The target is an 8-oxo-dGTP diphosphatase from Bacillus: MTIPSYKLSVAICVLNKKGEILLVKNKIRGWEFPGGYVDYGETIGEAAVREVKEETGTDIRLTRFLGFEQNIEKQTLISIFEGVHLRGELKKSNETLDVGYFSETLAQQKITRPVYKERIRRCLNPAMIPFSIYYINN

The starting design is a 64-residue minibinder: MKILSDEEAEKALKKAFETAKDFQDATNRLMAILARVNSAEGFKLVMEYFKKVNEYYEELEAQQ

Modelled complex:
């Protein structure tokens, strides 16, 4: 029996001054929070800031820890943070189809995966923060 | 990596909270402690300290 391993990733609820939510459009998963795996040699906070910069061109400051999601099927622990826009013009990366800031209502219309829709609801509800939830797959 | 008892985890969490330089530093330290916890009580303590960190740094920003 080998010791099981889990992948560590981040997802970031980035807000601008108008309270709009930053989303990126993934080729396969559709619209989602910016995020990705934590690289060797970096802290989880460094990964969060790096992923947003790489995917959106945006510099952010992390402001809250929102919670954990455990994706059982993918053996991934996802750490979710809140961040605020500091500077930079939106610029999609080679791996994304689109990027933008959206109101909560428009974000819910754009997101197709139920897990991601629920993620936004939890992240914007102070009474649920910090959360710890799991799901089998998404 | 050494697994922390509940008492050791609480002591480490308190120290991390009290000595952190900023929100990101506090978060990074709490995550490092989480990796060394393997009990329900330890996990609950980590989540409680994340809530404390959120509240503390939100309060600091409100004073600006």
């Amino acid at each position: 029996m080998t010791i099981p391993s889990y992948k560590l990733s981040v997802a970031i609820c980035v807000l601008n001054k108008k309270g709009e939510i930053l989303l990126v459009k993934n080729k396969i998963r559709g619209w989602e929070f910016p995020g990705g795996y934590v690289d060797y040699g970096e802290t989880i906070g460094e990964a969060a800031v790096r992923e947003v910069k790489e995917e959106t061109g945006t510099d952010i400051r992390l402001t809250r820890f929102l919670g954990f999601e455990q994706n059982i099927e993918k053996q991934t622990l996802i750490s979710i943070f809140e961040g605020v826009h500091l500077r930079g013009e939106l610029k999609k990366s080679n791996e994304t189809l689109d990027v933008g800031y959206f109101s909560e209502t428009l974000a819910q219309q754009k997101i197709t995966r139920p897990v991601y829709k629920e993620r936004i609801r939890r992240c914007l509800n102070p009474a649920m923060i910090p959360f710890s939830i799991y799901y089998i797959n998404n | 990596m050494k697994i922390l008892s509940d008492e050791e985890a609480e002591k480490a969490l308190k120290k991390a909270f009290e000595t952190a330089k900023d929100f990101q530093d506090a978060t990074n330290r709490l995550m490092a402690i989480l990796a060394r916890v393997n009990s329900a009580e330890g996990f609950k303590l980590v989540m409680e300290y994340f809530k404390k960190v959120n509240e503390y740094y939100e309060e600091l920003e409100a004073q600006q």

The site has a hydrophobic centre, formed by target Ile44, Phe65, Phe68 and Phe81. Around it lie the start of a helix (target Thr43 to Gly45), a basic strand (target Arg61 and Arg64) and target Pro130 to Ser132. The binder covers it with helices 2 and 3. Below, residues not marked as the target's belong to the binder. All structures and outcomes come from computation, and no affinity has been measured.

Variant 1 combines Glu10→Leu, Asn28→Asp and Leu34→His. Glu10 has no lasting target contact, Asn28 hydrogen-bonds to target Thr43 and the target Gly45 backbone, and Leu34 rests on target Phe68. Predicted affinity rises sharply, and this variant becomes the incumbent, the design on which further changes are made. Asp28 and His34 keep the same partners, Met31 gains target Phe65 and Phe81, and Thr27 loosens against the latter. A carboxylate plausibly suits the backbone amides at the start of a helix, although no single change is isolated here.

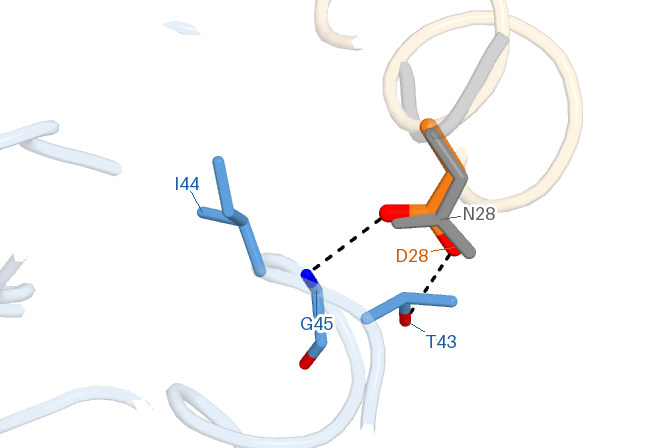
Asn28→Asp, with the old side chain gray, the new one orange, and target Thr43, Ile44 and Gly45 blue. Dashes in these pictures mark polar contacts in a single prediction; some don't hold up in repeat predictions, and the text doesn't count them.

Variant 2 carries Asp28→Ser, Asn54→Ser and Glu61→Arg. Asp28 bonds to target Thr43 and Gly45, Asn54 to the target Phe65 backbone, and Glu61 forms a salt bridge with target Arg61. The set is predicted to be very harmful. Ser54 preserves its contacts, but Ser28 loses the backbone bond. Binder Arg61 bonds to the target Thr63 backbone yet lies near target Arg61, so repulsion probably contributes.

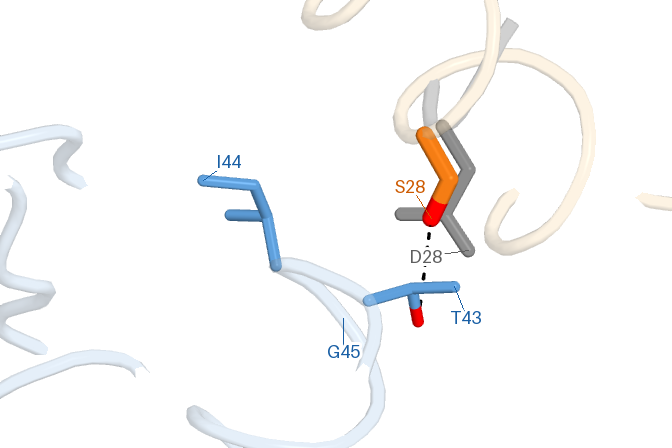
Asp28→Ser beside target Thr43, Ile44 and Gly45.

Variant 3 makes Phe23→Ile, Asp28→Glu and Phe50→Leu. Phe23 lies along target Leu62 to Arg64, Asp28 meets the target helix, and Phe50 contacts target Phe65 and Phe68. Predicted affinity falls steeply. No reliable binding mode emerges, perhaps because smaller aliphatic groups cannot replace the rings, or because glutamate overreaches.

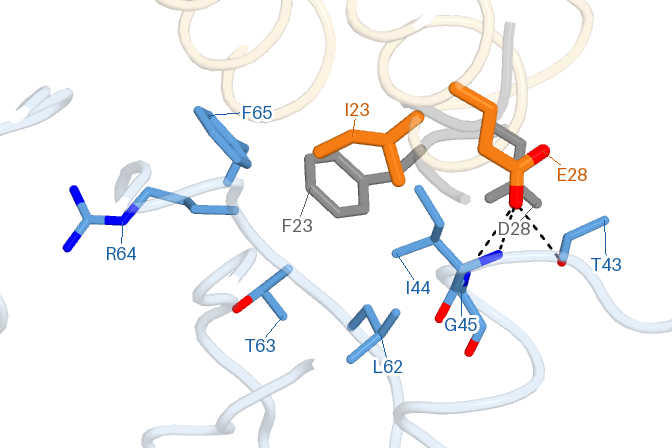
Phe23→Ile and Asp28→Glu, with target Thr43 to Gly45 and Leu62 to Phe65.

Variant 4 tests Asp25→Glu, at a helix 2 position with no persistent target partner. The change is predicted to be harmless but brings no gain, so the incumbent stays. Glu25 keeps the charge and likewise remains unengaged.

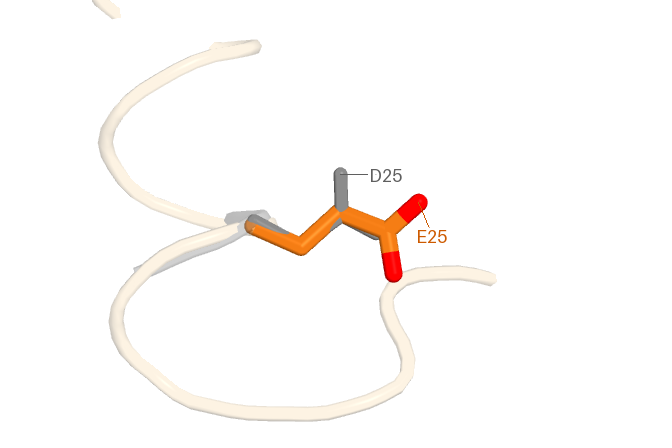
Asp25→Glu, with no target residue near enough to draw.

Variant 5 tests Asp28→Gln, replacing the side chain bonded to target Thr43 and Gly45. Predicted affinity falls. Gln28 still touches target Thr43 but trades the earlier hydrogen bonds for bonding to the target Ile44 backbone, while Phe43 leaves target Phe68. This lone change suggests that a short, charged group fits better than a longer, neutral one.

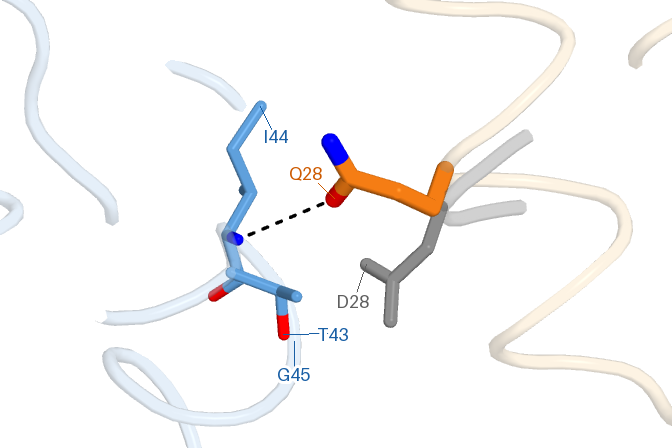
Asp28→Gln beside target Thr43, Ile44 and Gly45.

Variant 6 introduces Phe23→Pro, Met31→Ala and Glu61→Asp. Phe23 and Glu61 engage the target's basic strand, and Met31 sits in its hydrophobic centre. A large fall in predicted affinity follows, and the binder cannot be placed with confidence. Proline and alanine both remove nonpolar bulk, a likely cause, and the shorter acid may reach less well.

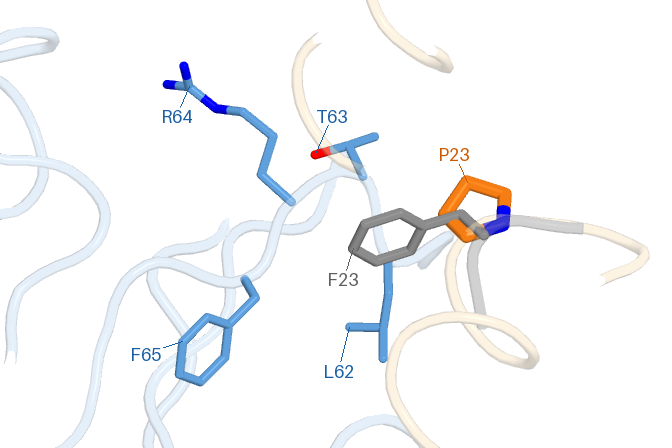
Phe23→Pro against target Leu62 to Phe65.

Variant 7 makes Ala32→Gly in helix 2, where alanine has no stable contact with the target. Predicted affinity is essentially unchanged, and the change is not kept. Gly32 makes no such contact either, so the methyl group appears dispensable.

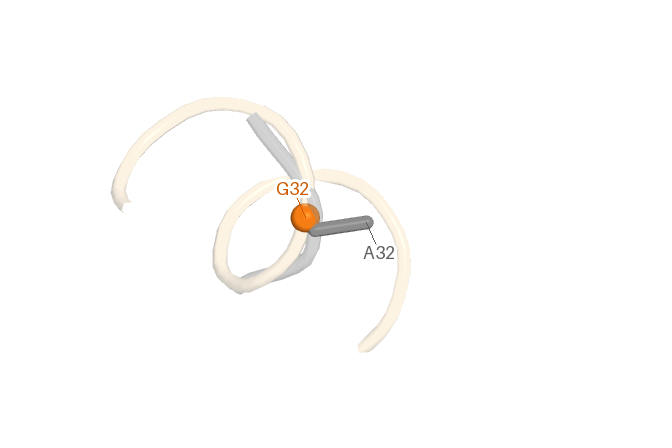
Ala32→Gly, with no target residue within drawing range.

Variant 8 combines His34→Ile, Met47→Ile and Lys51→Ile. His34 touches target Phe68, Met47 spans target Phe65, Phe68 and Pro130, and Lys51 leans on that proline. Together the changes are predicted to be very harmful. The complex is too uncertain to assign contacts, but β-branched side chains may lack the reach these helical positions need.

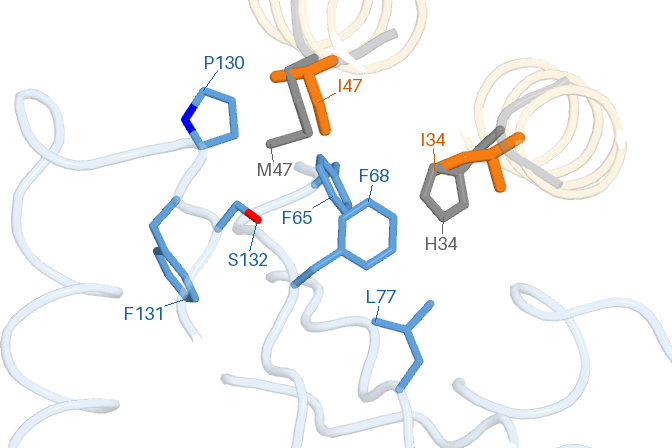
Met47→Ile and His34→Ile, with target Phe65, Phe68, Leu77 and Pro130 to Ser132.

Variant 9 carries Met31→Phe, Met47→His and Glu61→Gln. Both methionines contact target Phe65 and Phe68, and Glu61 pairs with target Arg61. Predicted affinity falls far below the incumbent's. Phe31 adds target Ser79, but His47 leaves the aromatic rings and bonds to the target Pro130 backbone. Gln61 only grazes the arginine, and Phe43 loses target Phe68 and Ser132. Lost packing and the missing salt bridge probably outweigh the additions.

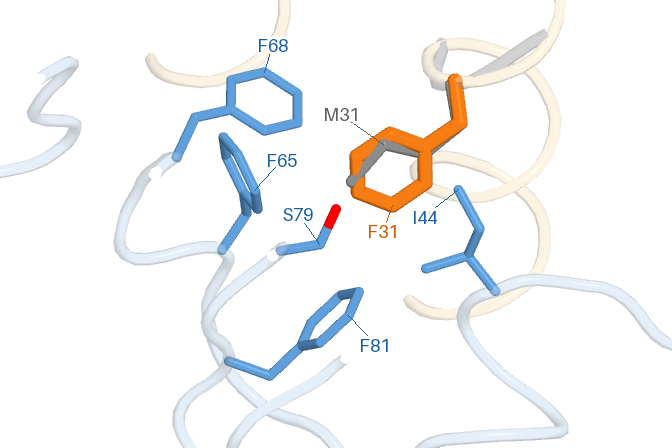
Met31→Phe among target Ile44, Phe65, Phe68, Ser79 and Phe81.

Variant 10 makes Phe23→Leu, Phe43→Leu and Phe50→Met. Phe23 covers the target's basic strand, Phe43 meets target Phe68 and Ser132, and Phe50 meets target Phe65 and Phe68. The combination is predicted to be severely harmful and yields no dependable arrangement of the chains. All the replacements are nonpolar, which suggests that ring size or shape matters at one or more positions.

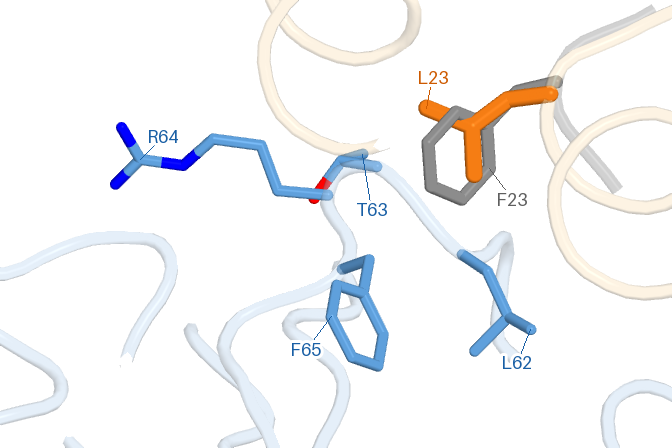
Phe23→Leu against target Leu62 to Phe65.

Variant 11 introduces Lys21→Glu, Met31→Leu and Asn38→Arg. Lys21 and Asn38 occupy loops without lasting target contacts, whereas Met31 touches target Ile44, Phe65, Phe68 and Phe81. The set is predicted to be helpful and is carried forward whole. Leu31 keeps the same partners, and the loop residues gain none. Leucine may fill the space with less flexibility, but the contacts do not explain the gain.

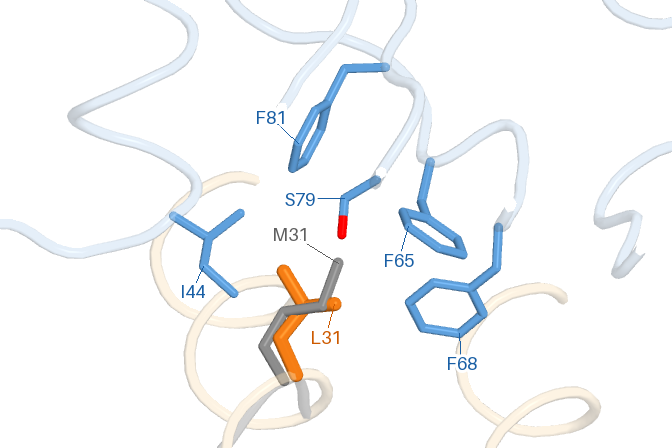
Met31→Leu among target Ile44, Phe65, Phe68, Ser79 and Phe81.

Variant 12 tests Thr27→Ala in helix 2, where threonine brushes target Phe65 and Phe81. Predicted affinity rises, giving a new incumbent. Ala27 only skims target Phe81, but Phe23 now reaches that ring and Asp28 also bonds to the target Ile44 backbone, although Leu31 loses target Phe65. The smaller, helix-favoring residue may let its neighbors settle closer.

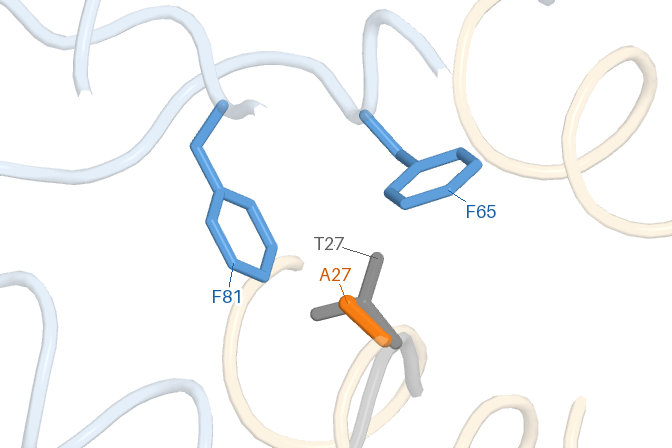
Thr27→Ala near target Phe65 and Phe81.

Variant 13 combines Phe23→His, Met47→Asn and Glu58→Tyr. Phe23 contacts target Leu62 to Phe65 and Phe81, Met47 contacts target Phe68, Pro130 and Phe131, and Glu58 just reaches target Arg64. Predicted affinity falls heavily, leaving the binder's placement unresolved. Polar groups at the formerly nonpolar positions 23 and 47 are a plausible cause.

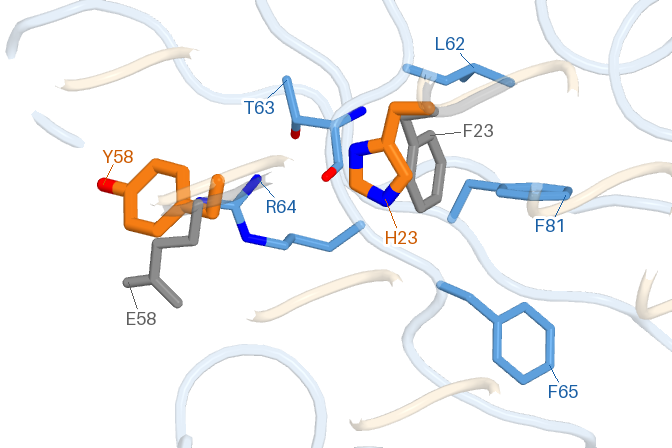
Phe23→His and Glu58→Tyr laid onto the earlier design's pose, with target Leu62 to Phe65 and Phe81.

Variant 14 alters helix 3 through Phe50→Tyr, Glu58→Phe and Glu61→Gln. Phe50 rests on target Phe65, Glu58 grazes target Arg64, and Glu61 pairs with target Arg61. These changes are predicted to be very harmful. Tyr50 adds target Phe68 and Pro130, but Phe43 and Met47 both lose target Phe68. Phe58 finds no steady partner, and Gln61 offers a hydrogen bond in place of the salt bridge. Displaced neighbors and lost charge pairing may both count.

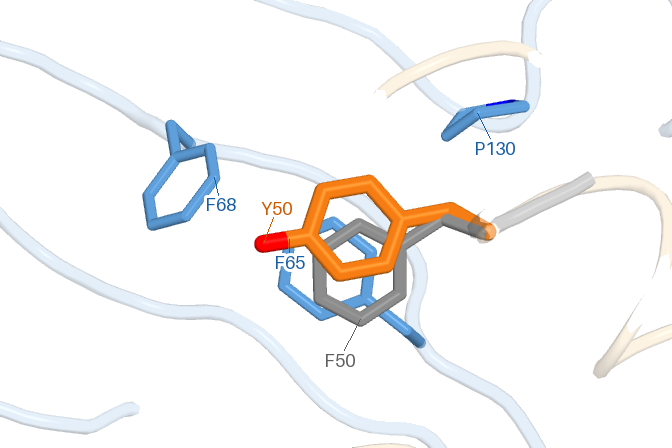
Phe50→Tyr with target Phe65, Phe68 and Pro130.

Variant 15 carries Phe23→Gln, Ala27→Arg and Glu58→Ala. Phe23 spans the basic strand and target Phe81, while Ala27 and Glu58 lightly touch target Phe81 and Arg64, respectively. The fall in predicted affinity is large, and no credible complex forms. Glutamine may forfeit the ring's packing, and arginine probably crowds a tight space.

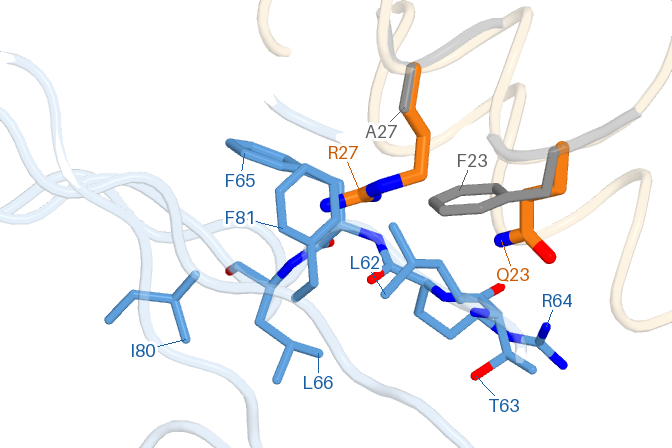
Phe23→Gln and Ala27→Arg laid onto the earlier design's pose, with target Leu62 to Leu66, Ile80 and Phe81.

Variant 16 makes Leu10→Glu, Asp28→Asn and His34→Leu. Leu10 has no stable target contact, Asp28 bonds to target Thr43, Ile44 and Gly45, and His34 rests on target Phe68. Predicted affinity falls sharply. Asn28 loses the target Ile44 bond, Leu34 keeps its partner, Glu10 stays unengaged, and Met47 regains target Phe65. This reversal of variant 1 supports that set's value, perhaps through the charge at position 28, without separating its members.

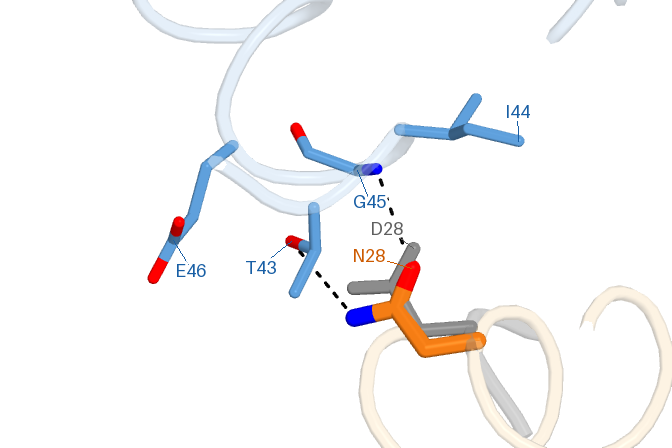
Asp28→Asn beside target Thr43 to Glu46.

The best design overall is variant 12: MKILSDEEALKALKKAFETAEDFQDAADRLLAIHARVRSAEGFKLVMEYFKKVNEYYEELEAQQ

It carries Glu10→Leu, Lys21→Glu, Thr27→Ala, Asn28→Asp, Met31→Leu, Leu34→His and Asn38→Arg. Its interface is confidently modelled, and its predicted affinity is far above the starting design's.

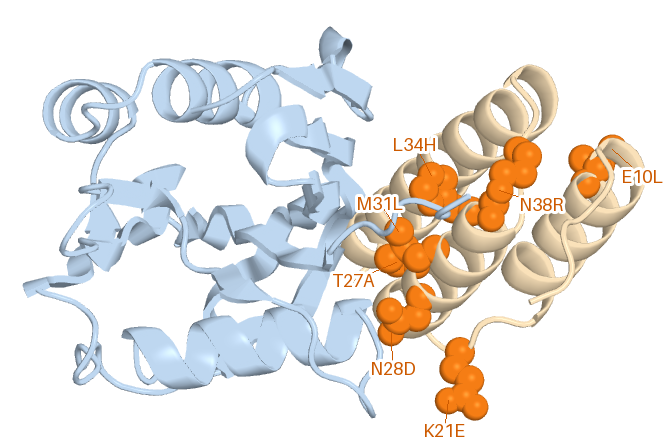
The final complex, with the target pale blue, the binder pale orange and side chains that differ from the start as orange spheres.

Against this target, the predictions favor a nonpolar binder face with well-placed polar edges. That face holds phenylalanines at 23, 43 and 50, leucine at 31 and methionine at 47, although these were only changed in groups. Single changes support a small alanine over threonine at 27, and aspartate over glutamine at 28, facing the start of the target helix. At the edges, the favored design keeps His34 on target Phe68, Lys51 on target Pro130, Asn54 bonded to the target Phe65 backbone, and Glu61 paired with target Arg61. The predictions disfavor combinations that replace Phe23, put polar residues at 47, add bulk at 27, or neutralize or reverse the charge at 61.